User: The target is the small ribosomal subunit protein bS6 from Actinomycetota.

Target sequence: MTKGGDAVLRQYELMTIHRPELTEGEYQQKVSELSEFLANQGAVNHETDSWGKRRLAYKIDHVSEGYYTVSRFESAPAAVDALRRVLSLADDVLRHKVVRPES

Starting nanobody, numbered sequentially along the chain: QVQLQESGGGLVQAGGSLRLSCTVSGRTGSTYDLGWFRQAAGKGREFVAAMSWSSGSTYHTDSVKGRFTISKDSAKNTMYLQMNSLKPEDTAVYYCAHRGKPGSPLFEELYDNWGQGTQVTVSS

Structure prediction before any mutation:
């Protein structure tokens, strides 16, 4: 029974690949929106590492490159569930992958 | 550029051990990460273990933690994967991978150079 407190925060890492048709400015805005979404879900210690436009290991939706972003953050699992849902519906996200770093 | 050569694969009985090697050559710079990934038949490629070459820091996925150990020999520019207590589910082609930008080791998509792979087959 959870009483009077927040859920236990876990560390997560997220990789996103955004469509290559975005301009650099559009891409950075999408990264900012993701950061804001995570903050609104209660995530803390959010750090973002942009890897830039890179070739894909295989084509996704007829494209061969995309913008790679790696984010680290701490959150409750429910925030990750919400994140997966939002990213799955985003037209400009080619791929996302969420993992828990292991100790 | 960077070239990777794996060796040490083969057929082994369950419970046995193998040591894979990955020799790195070419223009690597001083700061890079190396990783081991594996791909079983009909499945996607998955992360196994990685190390920062400069710091020696290592990371292993939970399914191999305690059974597999990653190490290096800096004089030989070689990374090793010691695999103990092998199980049939460890059967896969094992790939060595390199990237020049340090960062999270977990995402195969961030590695720039790959070896050809070495087959490991664990029979019951």
């Amino acid at each position: 029974m959870t009483k009077g407190g927040d859920a236990v925060l876990r560390q997560y890492e997220l990789m996103t690949i955004h469509r290559p048709e975005l301009t650099e400015g559009e891409y950075q805005q999408k990264v900012s929106e993701l950061s804001e979404f995570l903050a609104n879900q209660g995530a803390v210690n959010h750090e973002t590492d942009s890897w830039g436009k890179r070739r894909l290991a295989y084509k996704i939706d007829h494209v061969s490159e995309g913008y790679y972003t790696v984010s680290r953050f701490e959150s409750a699992p429910a925030a990750v569930d919400a994140l997966r849902r939002v990213l799955s519906l985003a037209d400009d996200v080619l791929r996302h992958k969420v993992v828990r770093p292991e100790s | 550029q960077v070239q990777l050569q794996e060796s040490g694969g083969g057929l082994v009985q369950a419970g046995g051990s193998l040591r894979l090697s990955c020799t790195v050559s070419g223009r690597t710079g001083s700061t890079y990460d190396l990783g081991w990934f594996r791909q079983a038949a009909g499945k996607g490629r998955e992360f196994v273990a990685a190390m920062s070459w400069s710091s020696g820091s290592t990371y292993h996925t939970d399914s191999v933690k305690g059974r597999f150990t990653i190490s290096k020999d800096s004089a030989k520019n070689t990374m090793y994967l010691q695999m103990n207590s092998l199980k049939p589910e460890d059967t896969a082609v094992y790939y060595c991978a390199h990237r020049g930008k340090p960062g999270s080791p977990l995402f195969e998509e961030l590695y720039d150079n790959w070896g050809q792979g070495t087959q490991v087959t664990v029979s019951s």

Model: The structures and binding effects described here may be plausible, but all are computed rather than measured.

User: What happens with Glu109Leu and Leu110Val in the binder's CDR3?

Model: This variant is expected to be a weaker binder than the starting design. Glu109 forms salt bridges with the target's Arg95 and Lys97 and packs against its Met15 and Tyr68. Leu110 lies against the target's Trp51 and Tyr68, with a backbone hydrogen bond to Arg54. The variant docks differently: Leu109 meets the target's Ile17, Tyr58 and Arg95, while Val110 only grazes Tyr68. Lost charge pairing and shorter reach could both contribute.

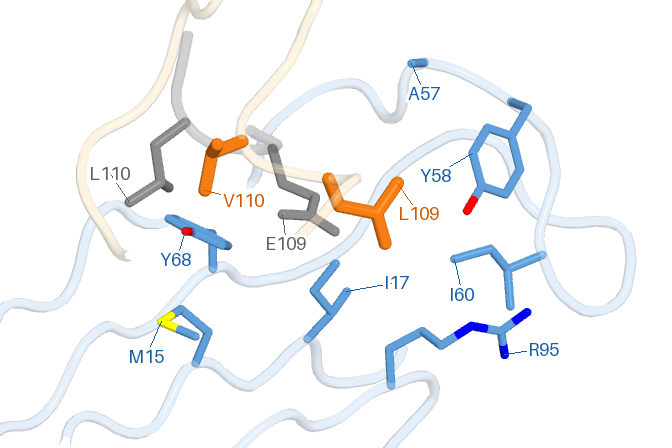
Glu109Leu and Leu110Val near the target's Met15, Tyr68 and Arg95, with old side chains gray, new ones orange and target residues blue. Dashes in these pictures mark polar contacts in a single prediction; the text counts only contacts that most of the models share.

User: How about Phe107Leu, also in CDR3?

Model: It is expected to be a much weaker binder than the start, which remains the current lead. Phe107 rests on the target's strands, against Glu13, Leu14, Met15, Val70, Lys97 and Val99. With leucine, no reliable binding arrangement emerges. Leucine is hydrophobic too, but probably cannot cover this patch as a broad, flat ring does.

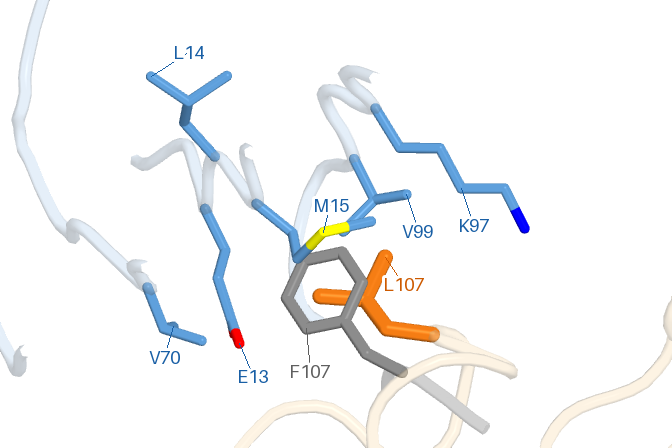
Phe107Leu among the target's Glu13, Met15, Val70 and Val99.

User: And Phe107Ile?

Model: Again, a much weaker binder is expected. Isoleucine branches closer to the backbone than leucine, yet it also yields no dependable model of the complex. Together, these single mutations suggest that the patch around the target's Met15 and Val70 needs the ring's size and shape as well as its hydrophobicity.

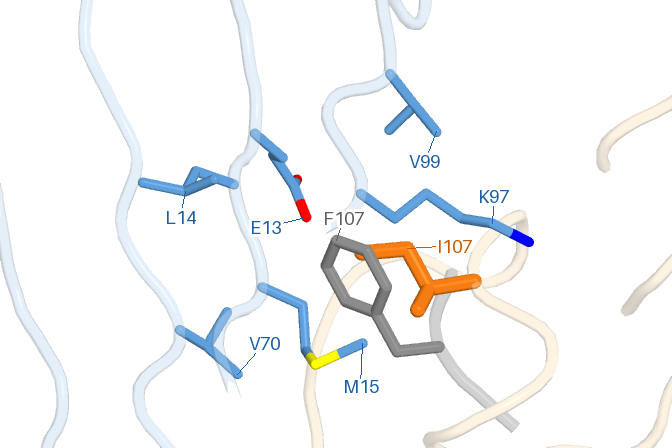
Phe107Ile beside the target's Leu14, Met15, Val70 and Lys97.

User: What does Ser104Gly with Tyr111His do?

Model: The pair is expected to make a much weaker binder than the current lead. In CDR3, Ser104 hydrogen-bonds to the target's Glu13, while Tyr111 only brushes the target's Arg54. The variant cannot be placed with confidence. Glycine removes the bonding hydroxyl and may loosen the loop, and histidine is smaller and more polar than tyrosine, so either could be responsible.

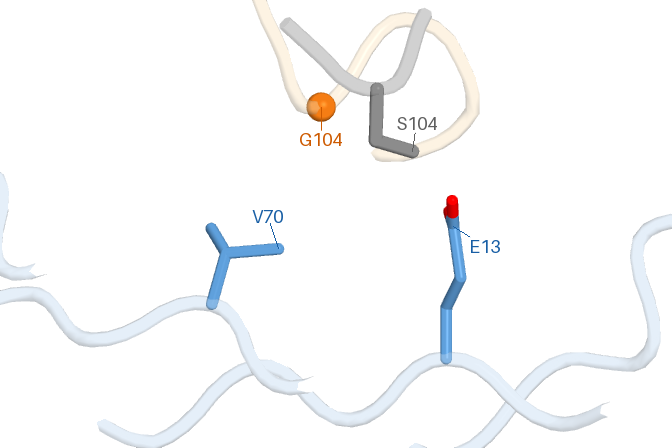
Ser104Gly near the target's Glu13 and Val70.

User: What about Ser104Arg on its own?

Model: This one is expected to be a weaker binder. Arginine could in principle replace serine's hydrogen bond to the target's Glu13 with a salt bridge, but the prediction settles on no clear arrangement. Its long side chain may not fit where serine does, and the target's nearby Arg72 could repel it.

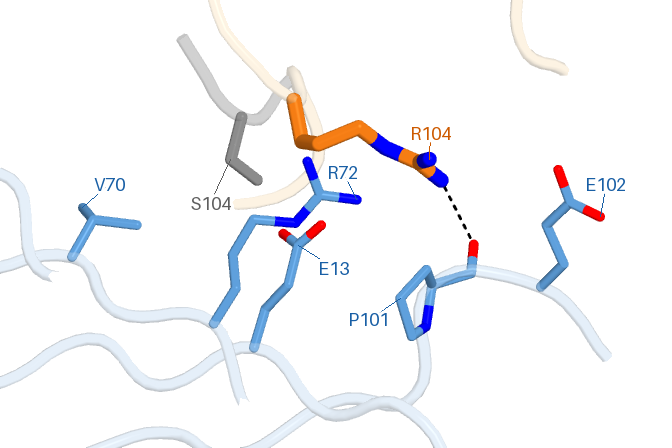
Ser104Arg with the target's Glu13, Arg72 and Glu102.

User: How do Lys101Arg and Leu110Ser fare together?

Model: They are expected to give a much weaker binder. Lys101, in CDR3, makes a salt bridge with the target's Asp49, hydrogen-bonds to the backbone of its Ser50 and packs against its Trp51. Leu110 also leans on that tryptophan. The variant has no trustworthy docked position. Arginine preserves the charge, whereas serine gives up a hydrophobic side chain, making Leu110Ser the likelier cause, though this pair cannot separate them.

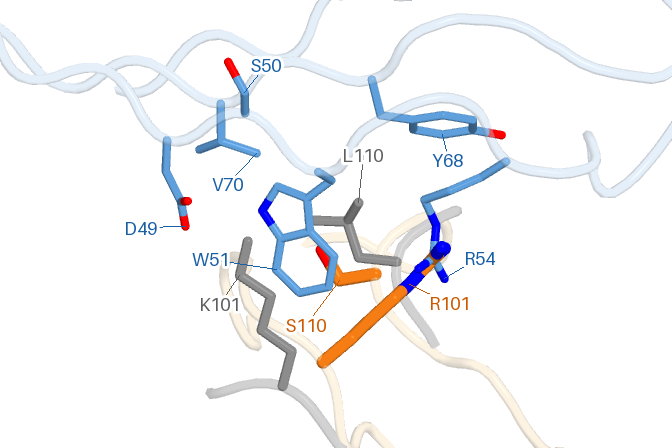
Lys101Arg and Leu110Ser, overlaid on the earlier pose, near the target's Asp49, Trp51 and Tyr68.

User: What is the effect of Gly103Thr with Tyr111Phe?

Model: The variant is expected to be about as strong a binder as the current lead, which stays in place. Both CDR3 positions are peripheral: Gly103 skims the target's Trp51 and Thr103 its Val70, while Tyr111 skims the target's Arg54 and Phe111 its Ala57. As the binder shifts, its Leu110 gains packing on the target's Met15. However, its Asp62 loses packing on the target's Glu102, its Arg99 leaves Trp51, and its Lys101 loses the bond to Ser50. These changes seem to have little net effect.

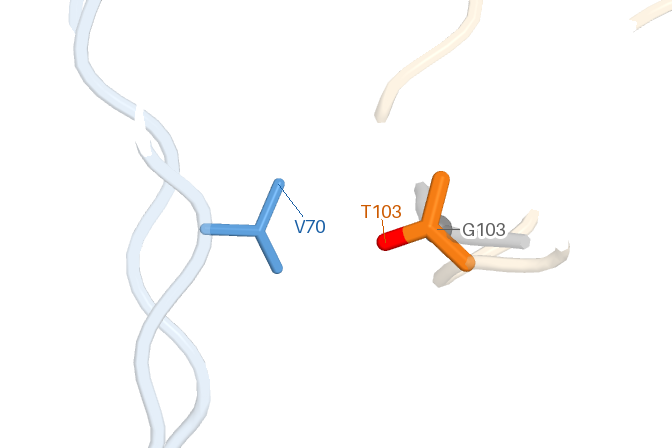
Gly103Thr beside the target's Val70, with the old binder overlaid on the new pose.

User: And Tyr59Ser in CDR2 with Glu108Tyr in CDR3?

Model: This variant is expected to be a much stronger binder, and it becomes the current lead, with both mutations carried forward. Position 59 has no consistent target contact before or after. Glu108 has none either, but Tyr108 packs against Tyr58 in a target loop. The binder's Glu109 now hydrogen-bonds to that same tyrosine and packs against the target's Ala57. In the framework, Asp62 trades packing on the target's Glu102 for hydrogen bonding to its Ser103. The new contact between aromatic rings is a plausible source of the gain, but Tyr59Ser could help indirectly.

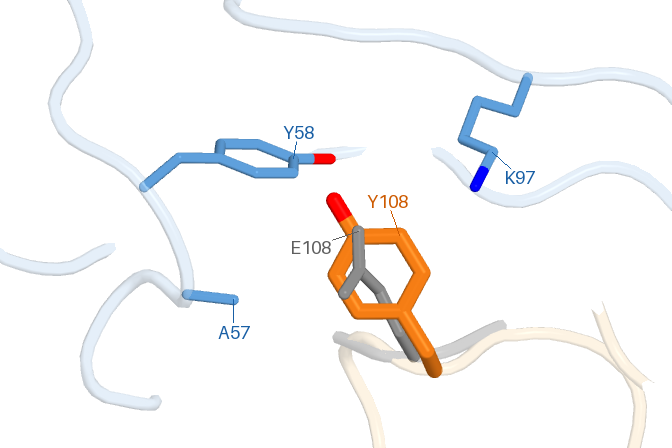
Glu108Tyr near the target's Ala57, Tyr58 and Lys97.

User: From there, what do Glu109Tyr and Leu110Tyr do?

Model: A much weaker binder than the new lead is expected. In the lead, Glu109 packs against the target's Met15, Ala57 and Tyr58, hydrogen-bonds to Tyr58 and pairs with Lys97. Leu110 sits against the target's Trp51, Arg54 and Tyr68. With two tyrosines, no convincing complex is predicted. The negative charge is gone, and adjacent bulky rings may crowd this part of the interface.

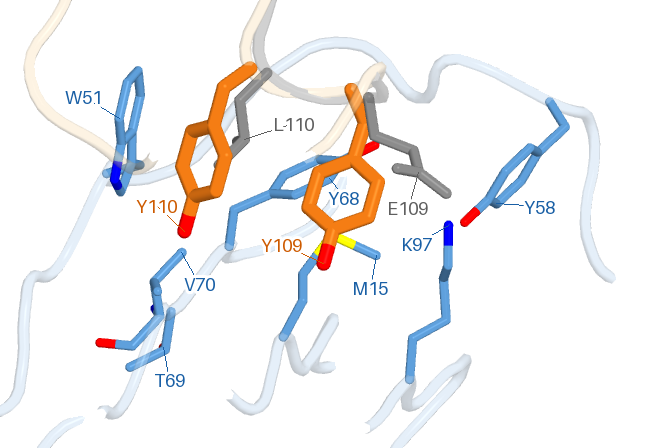
Glu109Tyr and Leu110Tyr, overlaid on the earlier pose, near the target's Trp51, Tyr58, Tyr68 and Lys97.

User: What about Leu110Gln alone?

Model: It is expected to be a much weaker binder. Leucine's nonpolar side chain suits the rings of the target's Trp51 and Tyr68. Glutamine is roughly similar in size but ends in a polar amide, and it leaves the binding arrangement uncertain. This isolated change suggests that position 110 needs to be hydrophobic.

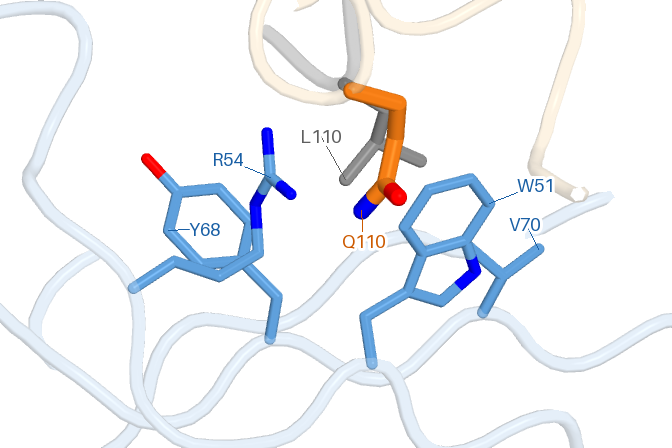
Leu110Gln, overlaid on the earlier pose, beside the target's Trp51, Arg54 and Tyr68.

User: How does Glu109Leu with Leu110Phe compare?

Model: This combination is also expected to be a much weaker binder than the current lead. No reliable placement is found. Leu109 can form neither the salt bridge to the target's Lys97 nor the side-chain hydrogen bond to its Tyr58. Phe110 stays hydrophobic but brings a larger, stiffer shape to the target's Trp51 and Tyr68. Either change could matter.

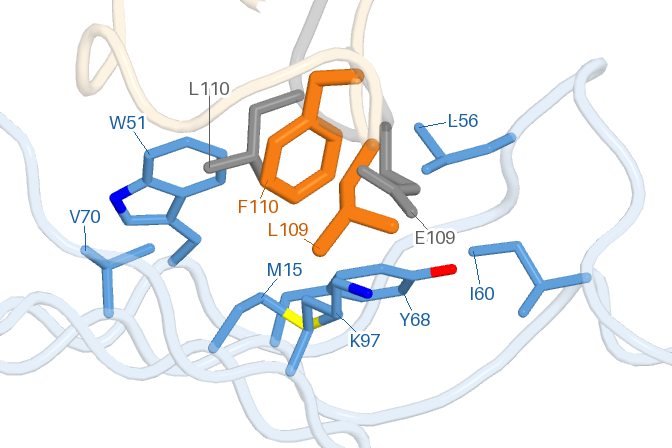
Glu109Leu and Leu110Phe among the target's Met15, Trp51, Tyr68 and Lys97.

User: What happens with Ser104Asn?

Model: The variant is expected to be a much weaker binder. Asn104 keeps the hydrogen bond to the target's Glu13 and adds packing on its Val99, but the binder shifts. Its Leu106 gains a backbone hydrogen bond to the target's Lys97, and its Glu109 gains one to Tyr68 plus a salt bridge with Arg95. Its Asp62 loses the bonds to the target's Ser103, while also escaping the like charge of Glu102. These contacts do not readily explain the drop, though the shift hints that asparagine is too large.

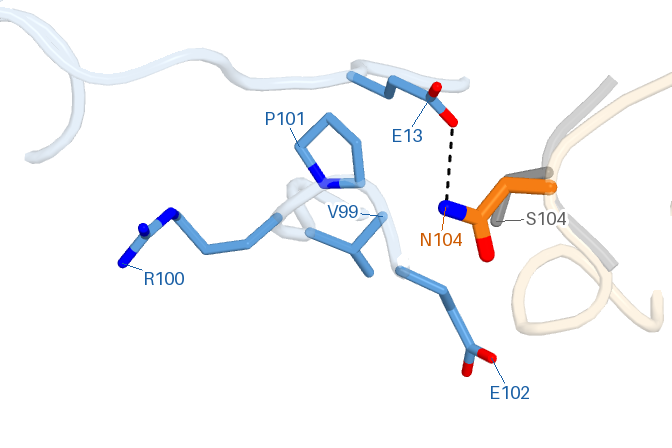
Ser104Asn near the target's Glu13 and Val99, with the old binder overlaid on the new pose.

User: And Ser104Ala with Tyr108Leu?

Model: Together they are expected to yield a weaker binder. Ala104 packs against the target's Val70 but cannot reproduce serine's bond to Glu13. Leu108 loses the tyrosine's contact with the target's Tyr58 and finds no steady replacement. The binder's Leu110 gains the target's Met15, but its Leu106 leaves Glu13 and its Asp62 stops bonding to Ser103. Each mutation removes an interaction, so both may contribute.

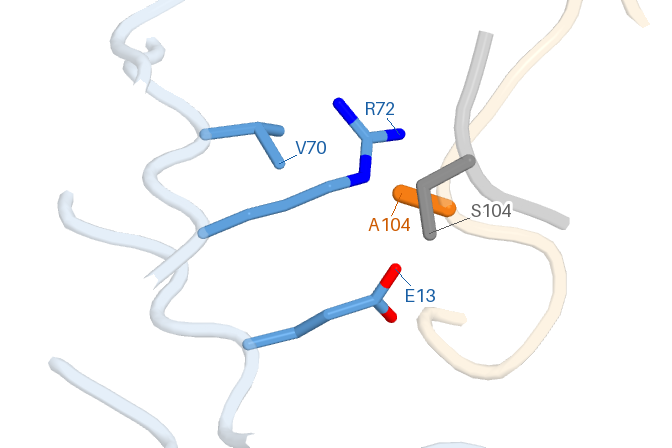
Ser104Ala beside the target's Glu13, Val70 and Arg72.

User: What does Tyr111Glu do?

Model: It is expected to produce a much weaker binder. Tyr111 has only a glancing contact with the target's Arg54, yet glutamate leaves no confident model of the complex. Direct contacts do not explain this. Since phenylalanine is tolerated here alongside Gly103Thr, a hydrophobic ring may help hold CDR3 in shape.

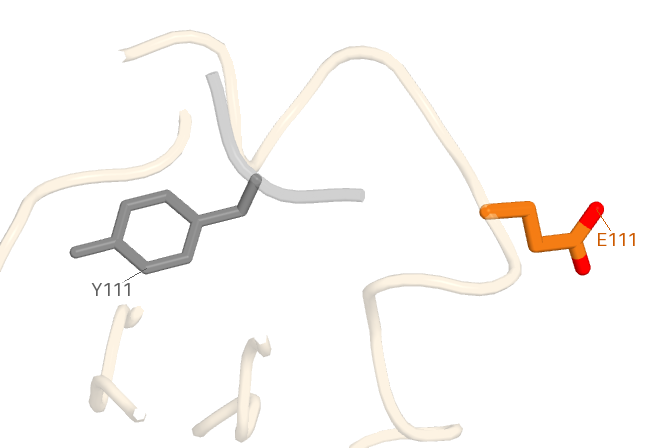
Tyr111Glu, overlaid on the earlier pose, with no target residue close enough to draw.

User: How about Leu106Met and Glu109Met?

Model: Here too, a much weaker binder is expected. Leu106, in CDR3, packs against the target's Glu13, Val99 and Pro101, whereas Met106 keeps only Val99. Met109 touches the target's Met15, Ile17 and Arg95 but loses glutamate's links to Ala57, Tyr58 and Lys97. The binder's Leu110 picks up the target's Met15, and its Asp62 loses the bonds to Ser103. The new nonpolar contacts apparently cannot offset the lost packing and polar interactions.

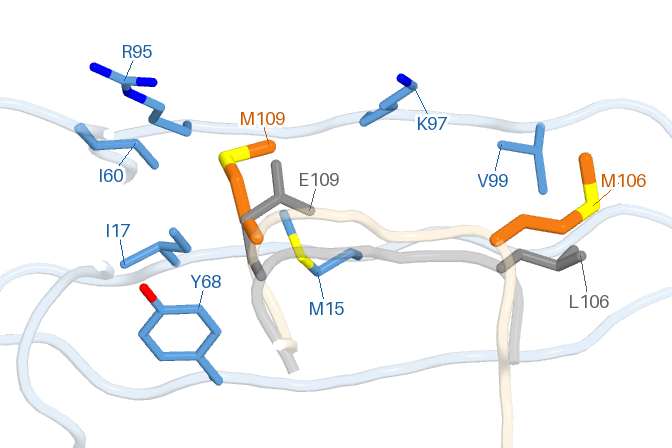
Leu106Met and Glu109Met near the target's Met15, Ile17, Lys97 and Val99.

User: What about Lys101Arg by itself?

Model: This variant is expected to be a stronger binder and takes over as the current lead. Arginine keeps the salt bridge with the target's Asp49 and the packing on its Trp51. It also restores the hydrogen bond to the target's Ser50 backbone, which lysine makes in the starting design but not in the previous lead. Its flat guanidinium group has several hydrogen-bond donors and may serve these partners better at once.

The gain comes despite the binder's Asp62 losing its bonds to the target's Ser103, so those appear dispensable. It also points toward Leu110Ser as the problem in the earlier pair, although that variant has a different background.

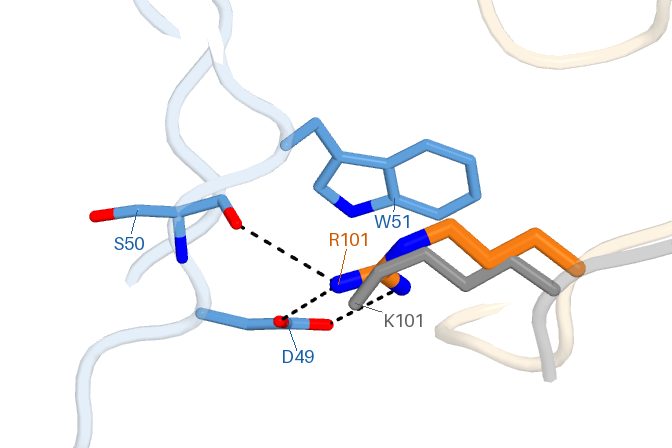
Lys101Arg with the target's Asp49, Ser50 and Trp51.

User: What happens with Arg101Asn?

Model: It is expected to be a much weaker binder than the arginine lead. Asparagine is short and neutral, so it cannot form the salt bridge with the target's Asp49 and probably struggles to reach Ser50 and Trp51. No dependable arrangement is predicted, suggesting that polarity alone is insufficient.

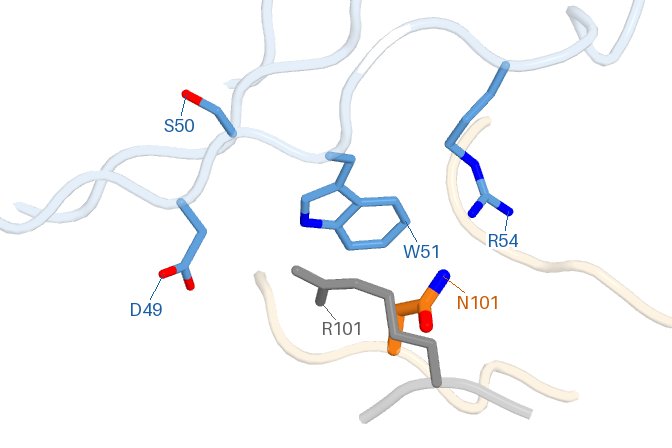
Arg101Asn near the target's Asp49, Ser50 and Trp51.

User: And Tyr108Phe with Leu110Phe?

Model: The two are expected to make a much weaker binder. Phe108 still packs against the target's Tyr58. Phe110 keeps leucine's contacts with the target's Trp51 and Tyr68 and adds Met15 and Val70, while the binder's Glu109 loses its packing on the target's Ala57. The contacts offer little explanation for so large a decline. The ring at 110 may strain the loop, or the hydroxyl at 108 may matter, but touching more of the target clearly does not guarantee a better prediction.

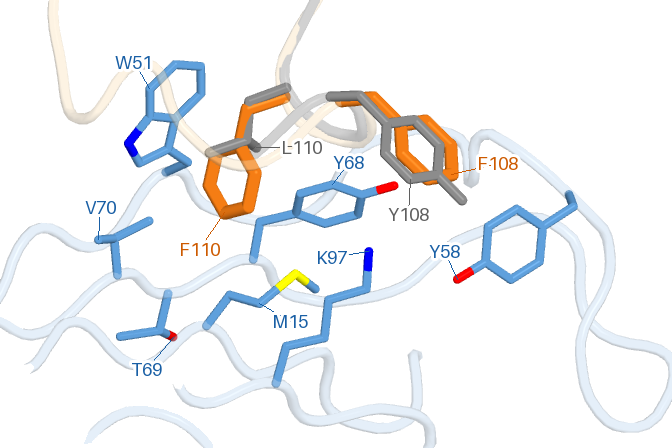
Tyr108Phe and Leu110Phe among the target's Met15, Trp51, Tyr58 and Tyr68.

User: What is the effect of Arg101Pro?

Model: A much weaker binder is expected. Proline has neither the charge to pair with the target's Asp49 nor a donor for the Ser50 backbone, and its ring restricts the shape of CDR3. The binder cannot be positioned reliably. As with asparagine, losing the long, positive side chain is a likely cause.

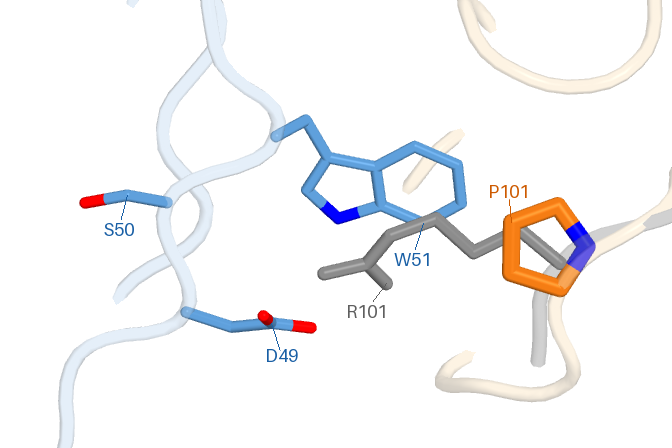
Arg101Pro, overlaid on the earlier pose, beside the target's Asp49, Ser50 and Trp51.

User: Which design is best overall?

Model: It is the one carrying Tyr59Ser, Lys101Arg and Glu108Tyr. It is expected to be a much stronger binder than the start, and its interface is predicted with confidence.

Final sequence: QVQLQESGGGLVQAGGSLRLSCTVSGRTGSTYDLGWFRQAAGKGREFVAAMSWSSGSTSHTDSVKGRFTISKDSAKNTMYLQMNSLKPEDTAVYYCAHRGRPGSPLFYELYDNWGQGTQVTVSS

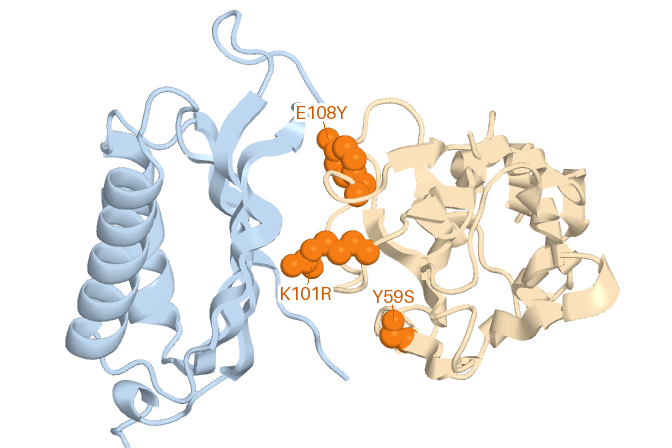
The final complex, with the target pale blue, the binder pale orange and side chains that differ from the start as orange spheres.

User: What does this target want from a binder?

Model: The predictions favor an interface carried mainly by CDR3, with closely fitted hydrophobic side chains among polar anchors. The binder's Phe107 covers the target's patch around Met15, Val70 and Val99, with Leu106 alongside. Leucine suits position 110, against the target's Trp51 and Tyr68. Tyrosine is favored at 108, against the target's Tyr58, though its benefit is seen only together with Tyr59Ser.

Position 101 favors a long, positive side chain, preferably arginine, for the target's Asp49, Ser50 and Trp51. Position 104 favors a small hydrogen-bond donor, serine, for the target's Glu13. Glutamate at 109 links the target's Lys97 and Tyr58, although it is only ever replaced alongside another mutation. The binder's Arg99 and Asp112 also meet the target's Trp51 and Arg54, respectively, but neither is varied.

The predictions argue against aliphatic replacements at 107, larger residues at 104, short neutral ones at 101 and polar ones at 110. Variants with a ring at 110 or without the acid at 109 also fare poorly. Position 111 seems best left as tyrosine or phenylalanine, even though it hardly touches the target.